Reshaping a minibinder against a CENP-V/GFA domain protein

An aspartate ends the chain of the target, a CENP-V/GFA domain-containing protein from an Actinomycetes bacterium. In the starting design, a 73-residue minibinder, the first strand paired with the target's tail at this acidic tip. The second and third strands covered a hydrophobic patch alongside, and the second helix rested against a target helix. All structures and binding effects described here were computed, not measured.

Target sequence: MARSVAHRHSPGAAAVRSCRAAGWRARGRIAWAMSTLEGHCMCGNVRYTVDDGTDPLMTVVCHCTVCQRQSGAPFSLNVVLPEATVHVSGPTVGEYETTSEETSTPVQRRFCTNCGSPILSVLGSMPGIVAIKAGTLADKSGLEPTAEVWARSKQAWVETNDDLGVFQTGFRTD

Starting binder: QLSDKEKDREADELVKRLKEKYPNIKIYRMVSDSPPTKDEEGQFLFLLDINGEPITIQGKKSDVLEALRELAK

Predicted complex (target, then binder):
Amino acid sequence: MARSVAHRHSPGAAAVRSCRAAGWRARGRIAWAMSTLEGHCMCGNVRYTVDDGTDPLMTVVCHCTVCQRQSGAPFSLNVVLPEATVHVSGPTVGEYETTSEETSTPVQRRFCTNCGSPILSVLGSMPGIVAIKAGTLADKSGLEPTAEVWARSKQAWVETNDDLGVFQTGFRTD
Amino acid sequence: QLSDKEKDREADELVKRLKEKYPNIKIYRMVSDSPPTKDEEGQFLFLLDINGEPITIQGKKSDVLEALRELAK
């Protein structure tokens, strides 16, 4: 369903529906409304919810070296969402800023200052877009990754699903 | 069938047309410089934000070009 999270008809929503009506092959079966996106850090102090009925813009594996350091793993798994749909709360939200190697723009990384869990990144190059660290979701069973990015930095011993689109770096602004 | 390079050029043209049609559109493209390692077609991944309504379009380059052509009509 190309209707992102908007329940009203706007020019953007009309364009999205036009793409769907033109017979796009299903790019990811949209999870049924029974899936709820919410999560928390390891200790529970930092929590987030996502507006009901919101479908992720994408779920991606990122191999960049900053993601490796942030996650403590050979990659991070990211659920990309409109920032306006994501609501973070709790007493120990911390922020750390890095600069994207590709775009020279800030990435604000939010984490729990009590337990260290990374929560999400706010992407300065893409205003209004956030990437939730998927490991913090309460229910990860319905996730459908479609891409791996920064494959140029992928560790040689890591194997990922062959169905993923493979991209050597990240997003650029057109 | 267009070559991979020709598909990239058509995508660039369609981005230009979309900016003309939707003056406030924001367009982000995932950078792919890898040639296909098999006889498989490469992929495009776009994030388009039309008046605050972000969407993603991902798939084989030919399929994504069809989608972008429809949006640009």

Each step mutated the best design so far, called the reference, and was compared with it. The reference changed only when a variant was predicted to improve on it.

Step 1. F46Y/Q58S versus the reference: predicted to be much weaker. The binder's Gln58, in the third strand, had hydrogen-bonded to the backbone and side chain of target Thr146, which the shorter serine only grazed. In the second strand, Phe46 had brushed target Asp174, while tyrosine found no lasting partner. The lost hydrogen bonds are a plausible cause, although the two mutations were not separated.

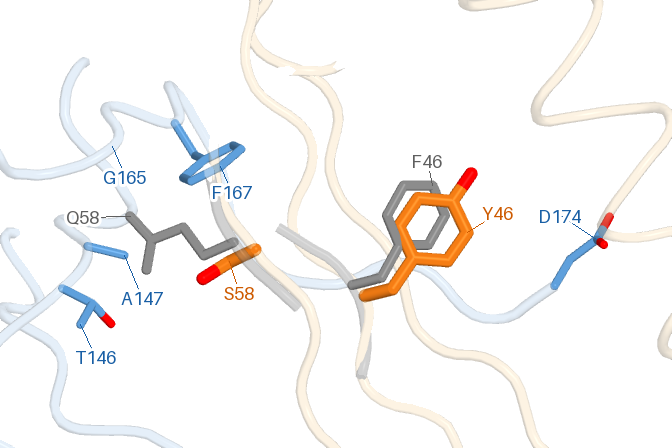
F46Y and Q58S near target Thr146, Phe167 and Asp174, with old side chains in gray, new ones in orange and target residues in blue. Only one of the repeated predictions is pictured each time, with dashes for its possible hydrogen bonds; only those that persist from model to model count as bonds in the text.

Step 2. The binder with L47W was predicted to be a much weaker hit than the reference. Its second-strand Leu47 had nestled against target Met126 and Phe171. Tryptophan lay against target Leu57 and Ile129 instead, and the binder's Pro54 lost its hold on target Leu57 and Pro82. The large indole probably crowded a neighbour out of the hydrophobic patch.

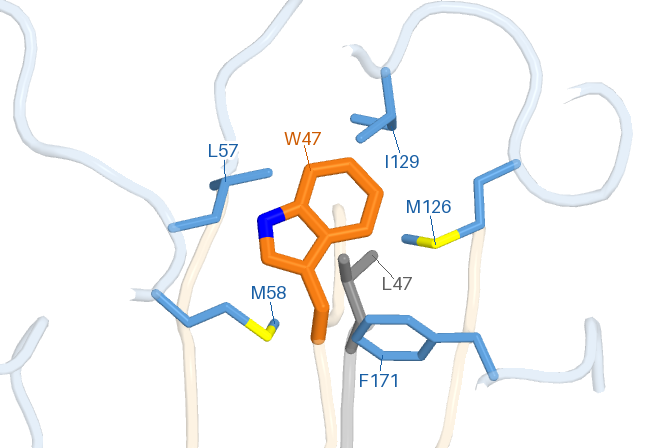
L47W among target Leu57, Met58, Met126, Ile129 and Phe171.

Step 3. In the M30A/L45Y variant, modelled recognition of the target was poorer. In the first strand, alanine kept the contacts of Met30 with target Phe167 and Phe171 but gave up Val149 and Gly170. In the second, tyrosine retained the partners of Leu45, target Met58, Phe167 and Phe171, and also reached Val60 and Ala147. This step alone could not show which mutation carried the cost.

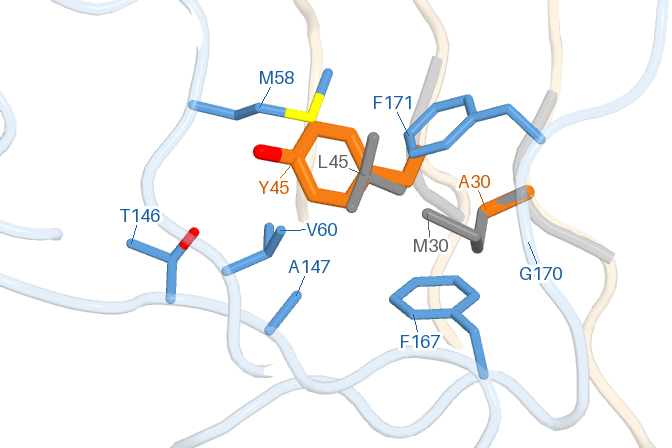
M30A and L45Y beside target Met58, Val60, Ala147, Phe167 and Phe171.

Step 4. M30A alone was predicted to give a better binder than the reference. Ala30 again touched only target Phe167 and Phe171, but the adjacent Val31 gained backbone hydrogen bonds with target Gln168 and Thr169. Removing the long methionine probably let the two backbones pair more fully, outweighing some lost hydrophobic contact. The comparison also pointed to L45Y as the liability in step 3. M30A was carried forward.

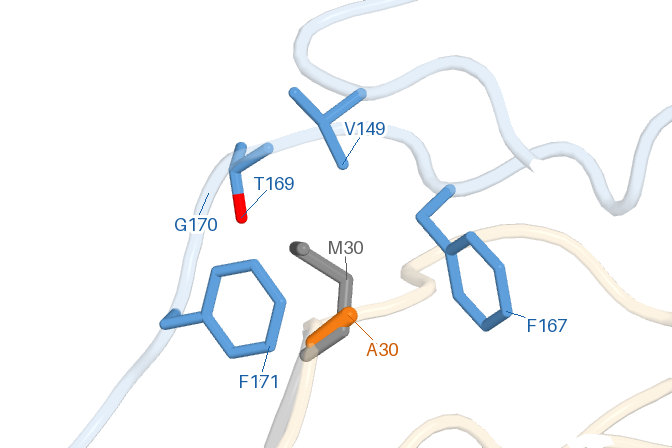
M30A with target Val149, Phe167, Thr169, Gly170 and Phe171.

Step 5. F44Y versus the reference: equivalent in the prediction. Both the old and new rings, in the binder's second strand, made only glancing contact with target Phe167. The added hydroxyl apparently had little to gain or disturb there, and Phe44 stayed.

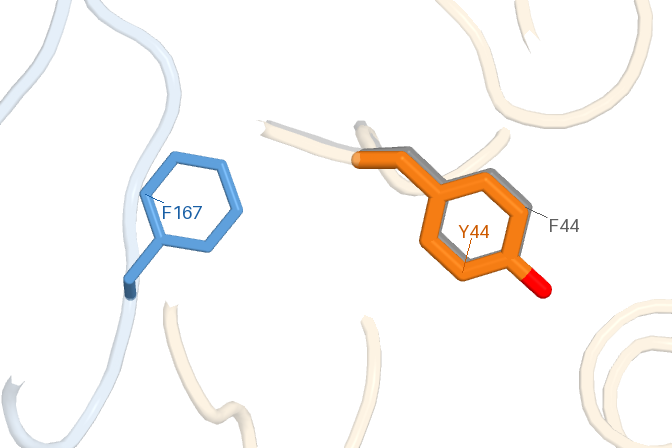
F44Y near target Phe167.

Step 6. The binder with S34W/L47W was computed to be a much weaker hit. Neither serine nor tryptophan at loop position 34 engaged the target consistently. Trp47 exchanged the leucine's contact with target Met58 for Leu57, Met126 and Ile129, and the salt bridge from binder Asp33 to target Arg152 disappeared. Given step 2, Trp47 was the likelier culprit, though Trp34 may have contributed.

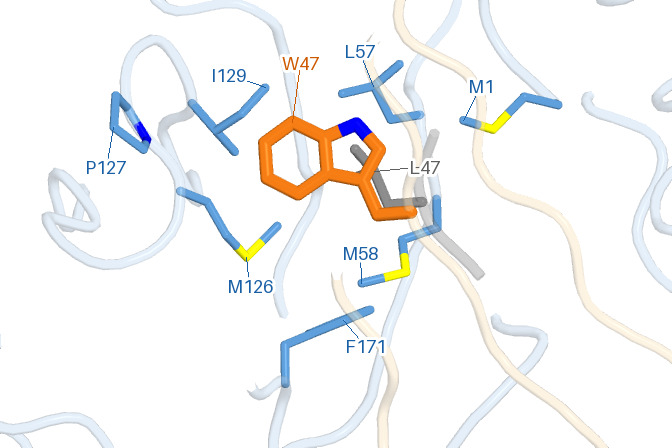
L47W with target Leu57, Met58, Met126, Ile129 and Phe171.

Step 7. In the I27Y/D33W variant, predicted recognition was far poorer. The binder's first-strand Ile27 had paired its backbone with target Asp174. Tyrosine leaned on Thr173 instead, and binder Arg29 lost its salt bridge to Asp174. In the loop, Trp33 still touched target Gln168 but had no charge to offer Arg152. Polar links were thus lost at both ends of the strand, and either loss could have mattered.

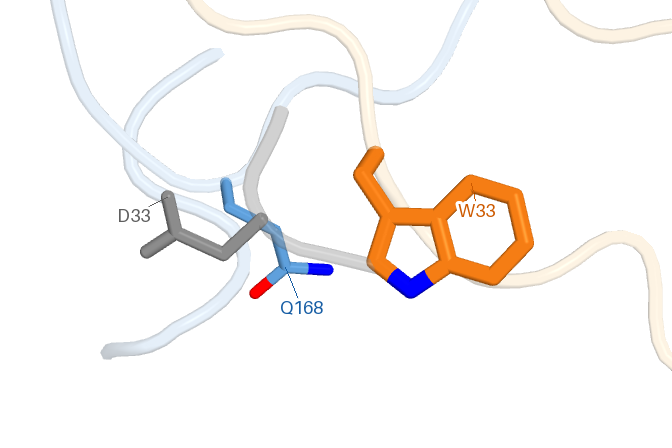
D33W beside target Gln168, with the old binder laid onto the new pose.

Step 8. D33H/Q58H was predicted to make a much poorer binder than the reference. His33 stayed against target Gln168 without the bridge to Arg152. His58 lay against target Thr146 and Phe167 but formed none of the glutamine's hydrogen bonds. As in step 1, the loss of those bonds accompanied a large decline, again with a second mutation sharing the suspicion.

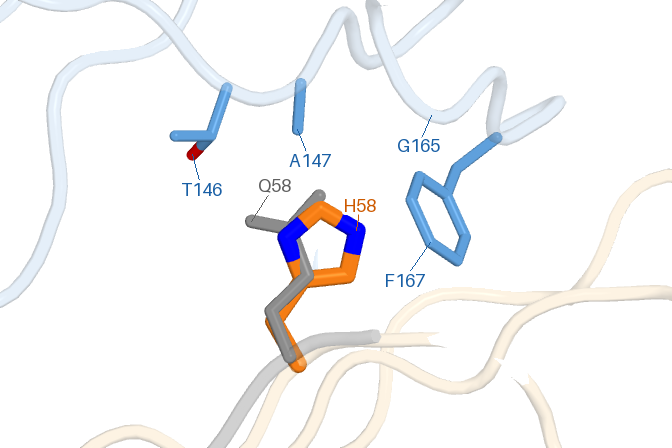
Q58H near target Thr146, Ala147, Gly165 and Phe167.

Step 9. N51I versus the reference: computed to be far weaker. The variant could not be placed reliably on the target. Asn51, in the loop between the binder's second and third strands, had only skimmed target Gly12, so contacts did not explain the result. Asparagine often adopts turn geometries that branched isoleucine resists, and the binder's own fold may have suffered.

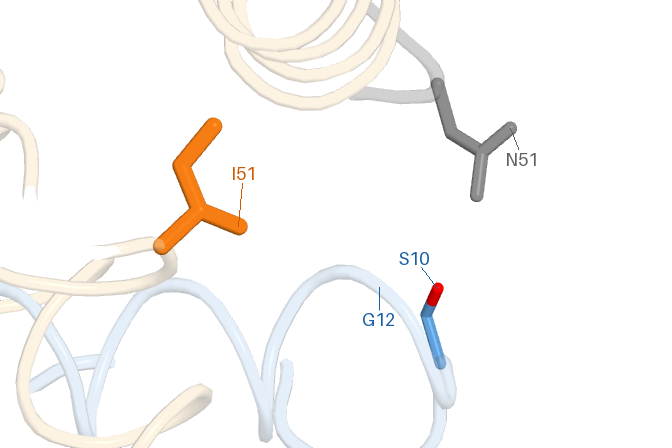
N51I near target Ser10 and Gly12, with the variant laid onto the earlier design's pose.

Step 10. The binder with V31T/P54F was predicted to be a stronger hit. In the third strand, Phe54 met the same target residues as proline had, Leu57, Pro82 and Ile129, and its broad ring may have covered them better. The binder repositioned, bringing its Leu47 against target Leu57 and Ile129. Thr31 lost the valine's backbone pairing with target Gln168 through Gly170, and the bridge from binder Asp33 to target Arg152 also went. Neither mutation could be credited alone, and both were carried forward.

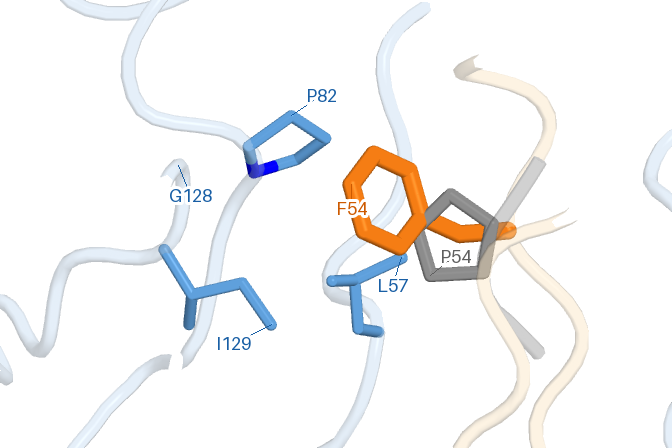
P54F against target Leu57, Pro82, Gly128 and Ile129.

Step 11. In the L45Y/L47I variant, modelled recognition was intact. Tyr45 added target Ala147 to the leucine's partners. Ile47 kept target Met58 and traded Leu57, Met126 and Ile129 for Phe171, while a change in seating brought binder Tyr28 onto target Pro127 and Ile129. The cost of Tyr45 therefore seemed to depend on its surroundings. Both leucines stayed.

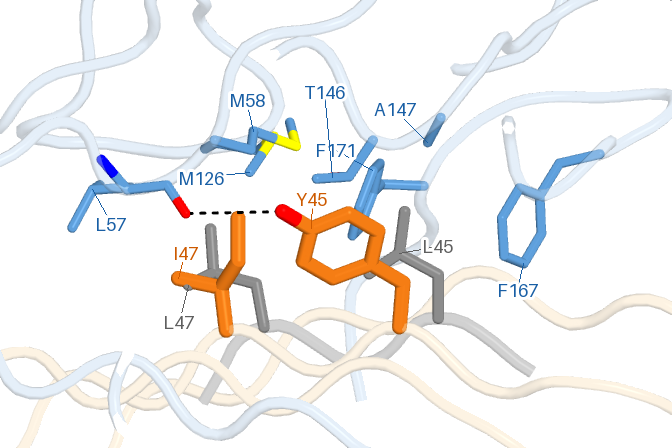
L45Y and L47I among target Leu57, Met58, Met126, Ala147, Phe167 and Phe171.

Step 12. L47A was expected to give a much poorer binder than the reference. Leu47 had spanned target Leu57, Met58, Met126 and Ile129, whereas alanine reached only Phe171 and the binder settled differently. Taken with the tryptophan and isoleucine variants, this suggested a space suited to a medium aliphatic side chain, which alanine underfilled.

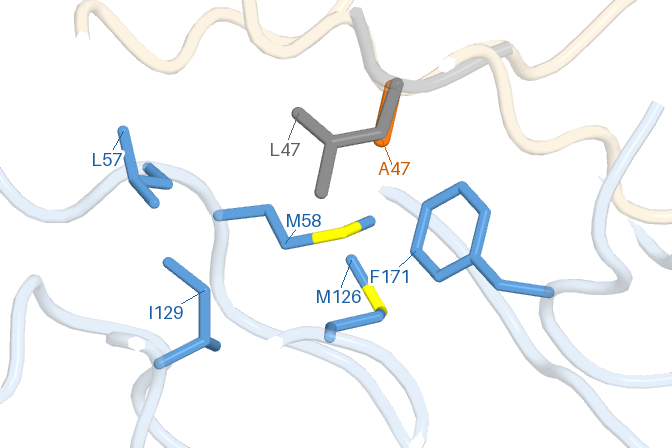
L47A with target Leu57, Met58, Met126, Ile129 and Phe171.

Step 13. F46K versus the reference: predicted to be much weaker. No dependable binding arrangement emerged, although lysine might seem a natural partner for target Asp174. The binder's Phe46 had scarcely met that residue, so lost contact was an unlikely explanation. Its ring may instead support the binder's hydrophobic core, where a charge would be costly.

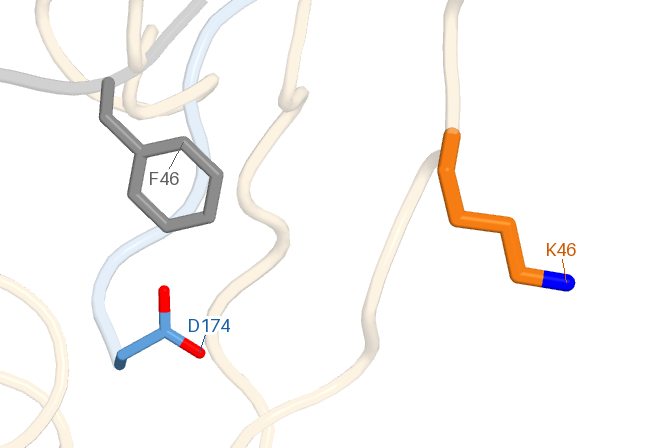
F46K near target Asp174, with the variant laid onto the earlier design's pose.

Step 14. The binder with R29G/Q43M was modelled as a much weaker hit. Its first-strand Arg29 had paired backbones with target Arg172 and formed a salt bridge to Asp174. Glycine did neither, and as the binder moved, its Val15, Lys19 and Ile27 also lost links to Asp174. In the second strand, Met43 touched target Phe167 just as glutamine had. The contacts implicated the glycine, a poor strand former, without isolating it.

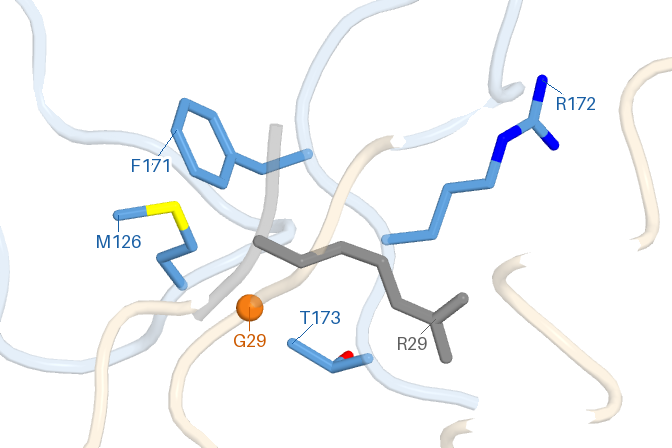
R29G near target Met126, Phe171, Arg172 and Thr173, with the old binder laid onto the new pose.

Step 15. In the R29Q variant, predicted recognition was poorer. Glutamine preserved the backbone pairing with target Arg172 and added a hydrogen bond to it, but lost the salt bridge to Asp174. The binder moved and its Thr31 gained bonds to target Thr169 and Gly170, which did not compensate. This single mutation supported a role for positive charge at position 29.

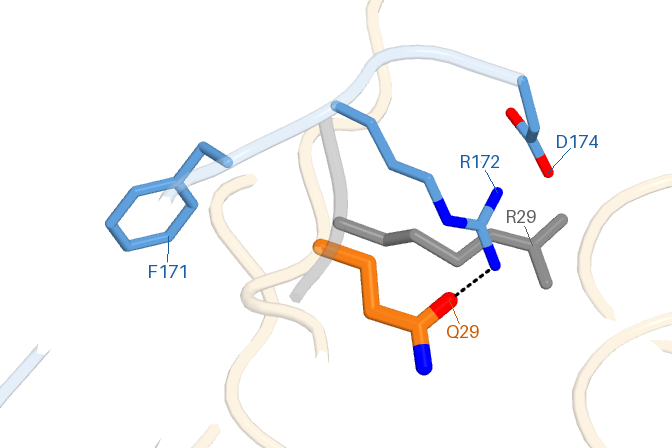
R29Q beside target Phe171, Arg172 and Asp174.

Step 16. S32G/D33S was predicted to yield a better binder than the reference. In the loop after the first strand, Ser32 had rested on target Phe167 and Asp33 on Gln168. Now Gly32 paired its backbone with Gln168, and Ser33 took over the Phe167 contact. With the binder reseated, its Thr31 formed backbone bonds to target Gln168 and Thr169. A smaller, more flexible loop probably let the pairing extend, though the gain belonged to the two mutations together. Both were carried forward.

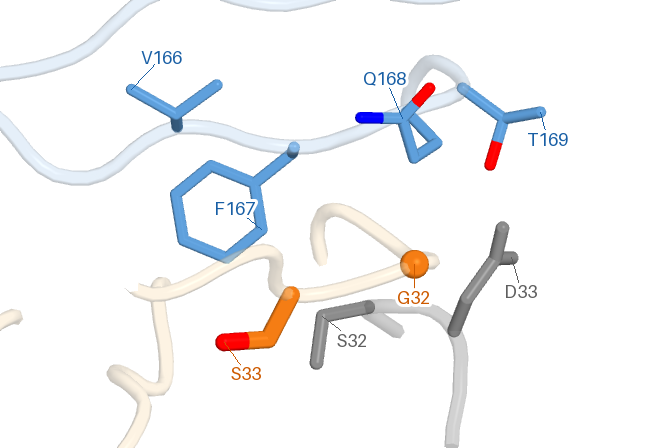
S32G and D33S along target Val166, Phe167, Gln168 and Thr169.

Step 17. L71F versus the reference: computed to be equivalent. Leu71, in the binder's second helix, had touched target Ala15 and Cys19, while phenylalanine made no persistent contact. That this cost nothing evident suggested a peripheral role for the position. Leu71 stayed.

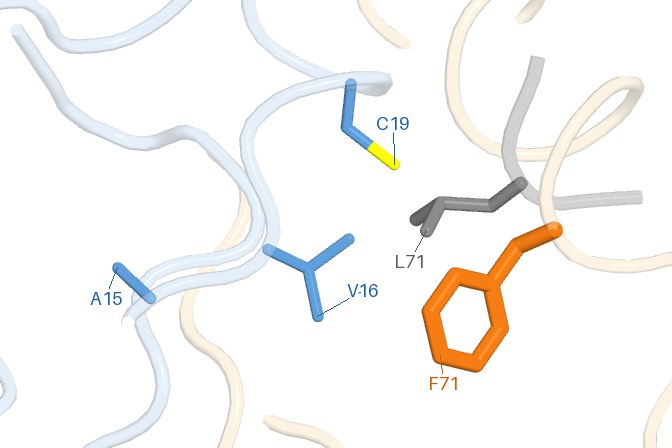
L71F near target Ala15, Val16 and Cys19.

Step 18. The binder with T31E/G32S was predicted to be a weaker hit. Glu31 gained a salt bridge to target Arg172, but approached the like-charged target Glu102 and lost the threonine's hydrogen bonds to Thr169. Ser32 gave up the glycine's backbone bond to target Gln168. Repulsion and looser pairing could each have outweighed the new bridge, and neither mutation was kept.

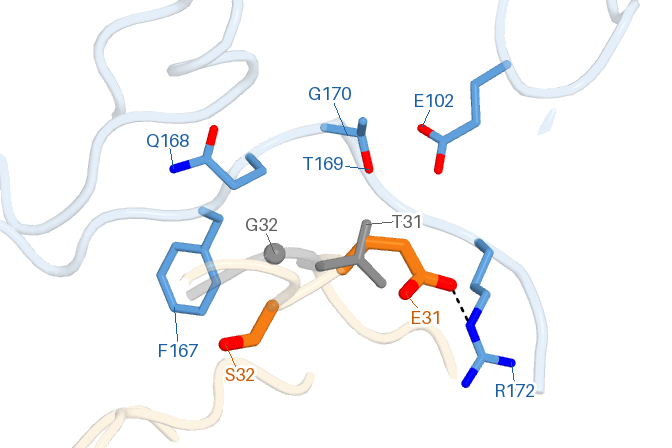
T31E and G32S with target Glu102, Gln168, Thr169, Gly170 and Arg172.

The best design overall came from step 16. It carried M30A/V31T/S32G/D33S/P54F and was predicted to bind far better than the start, with a confidently modelled interface.

Final binder: QLSDKEKDREADELVKRLKEKYPNIKIYRATGSSPPTKDEEGQFLFLLDINGEFITIQGKKSDVLEALRELAK

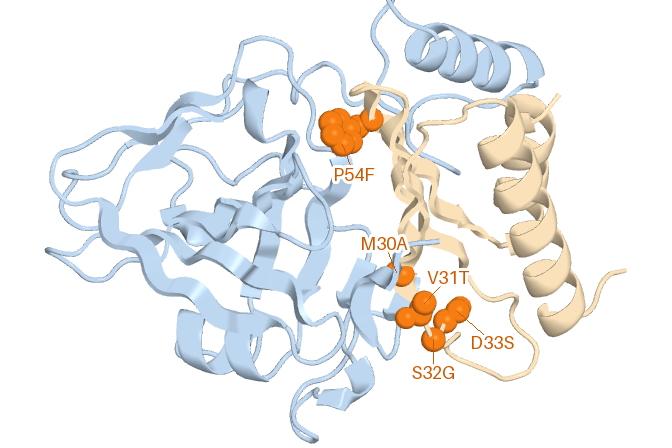
The final complex, with the target in pale blue, the binder in pale orange and side chains that differ from the start as orange spheres.

For this target, the predictions favored a binder that pairs its backbone along the tail from Val166 to Asp174. Binder Ile27 and the positively charged Arg29 held the acidic end. Further along, small residues suited the close approach: Ala30 against target Phe167 and Phe171, then Thr31, Gly32 and Ser33, which were introduced only in paired mutations.

Beside the tail, the models favored hydrophobic side chains of fitting size. Binder Leu45 covered target Met58, Phe167 and Phe171, a medium aliphatic residue at 47 sat by Met58, and Phe54 lay over Leu57, Pro82 and Ile129. At the polar edge, binder Gln58 supplied hydrogen bonds to target Thr146 that neither serine nor histidine reproduced.

The predictions argued against tryptophan or alanine at binder position 47, against removing the charge at 29, and more tentatively against an acid at 31. They also disfavored lysine at 46 and isoleucine at 51, positions that hardly met the target but may maintain the binder's shape.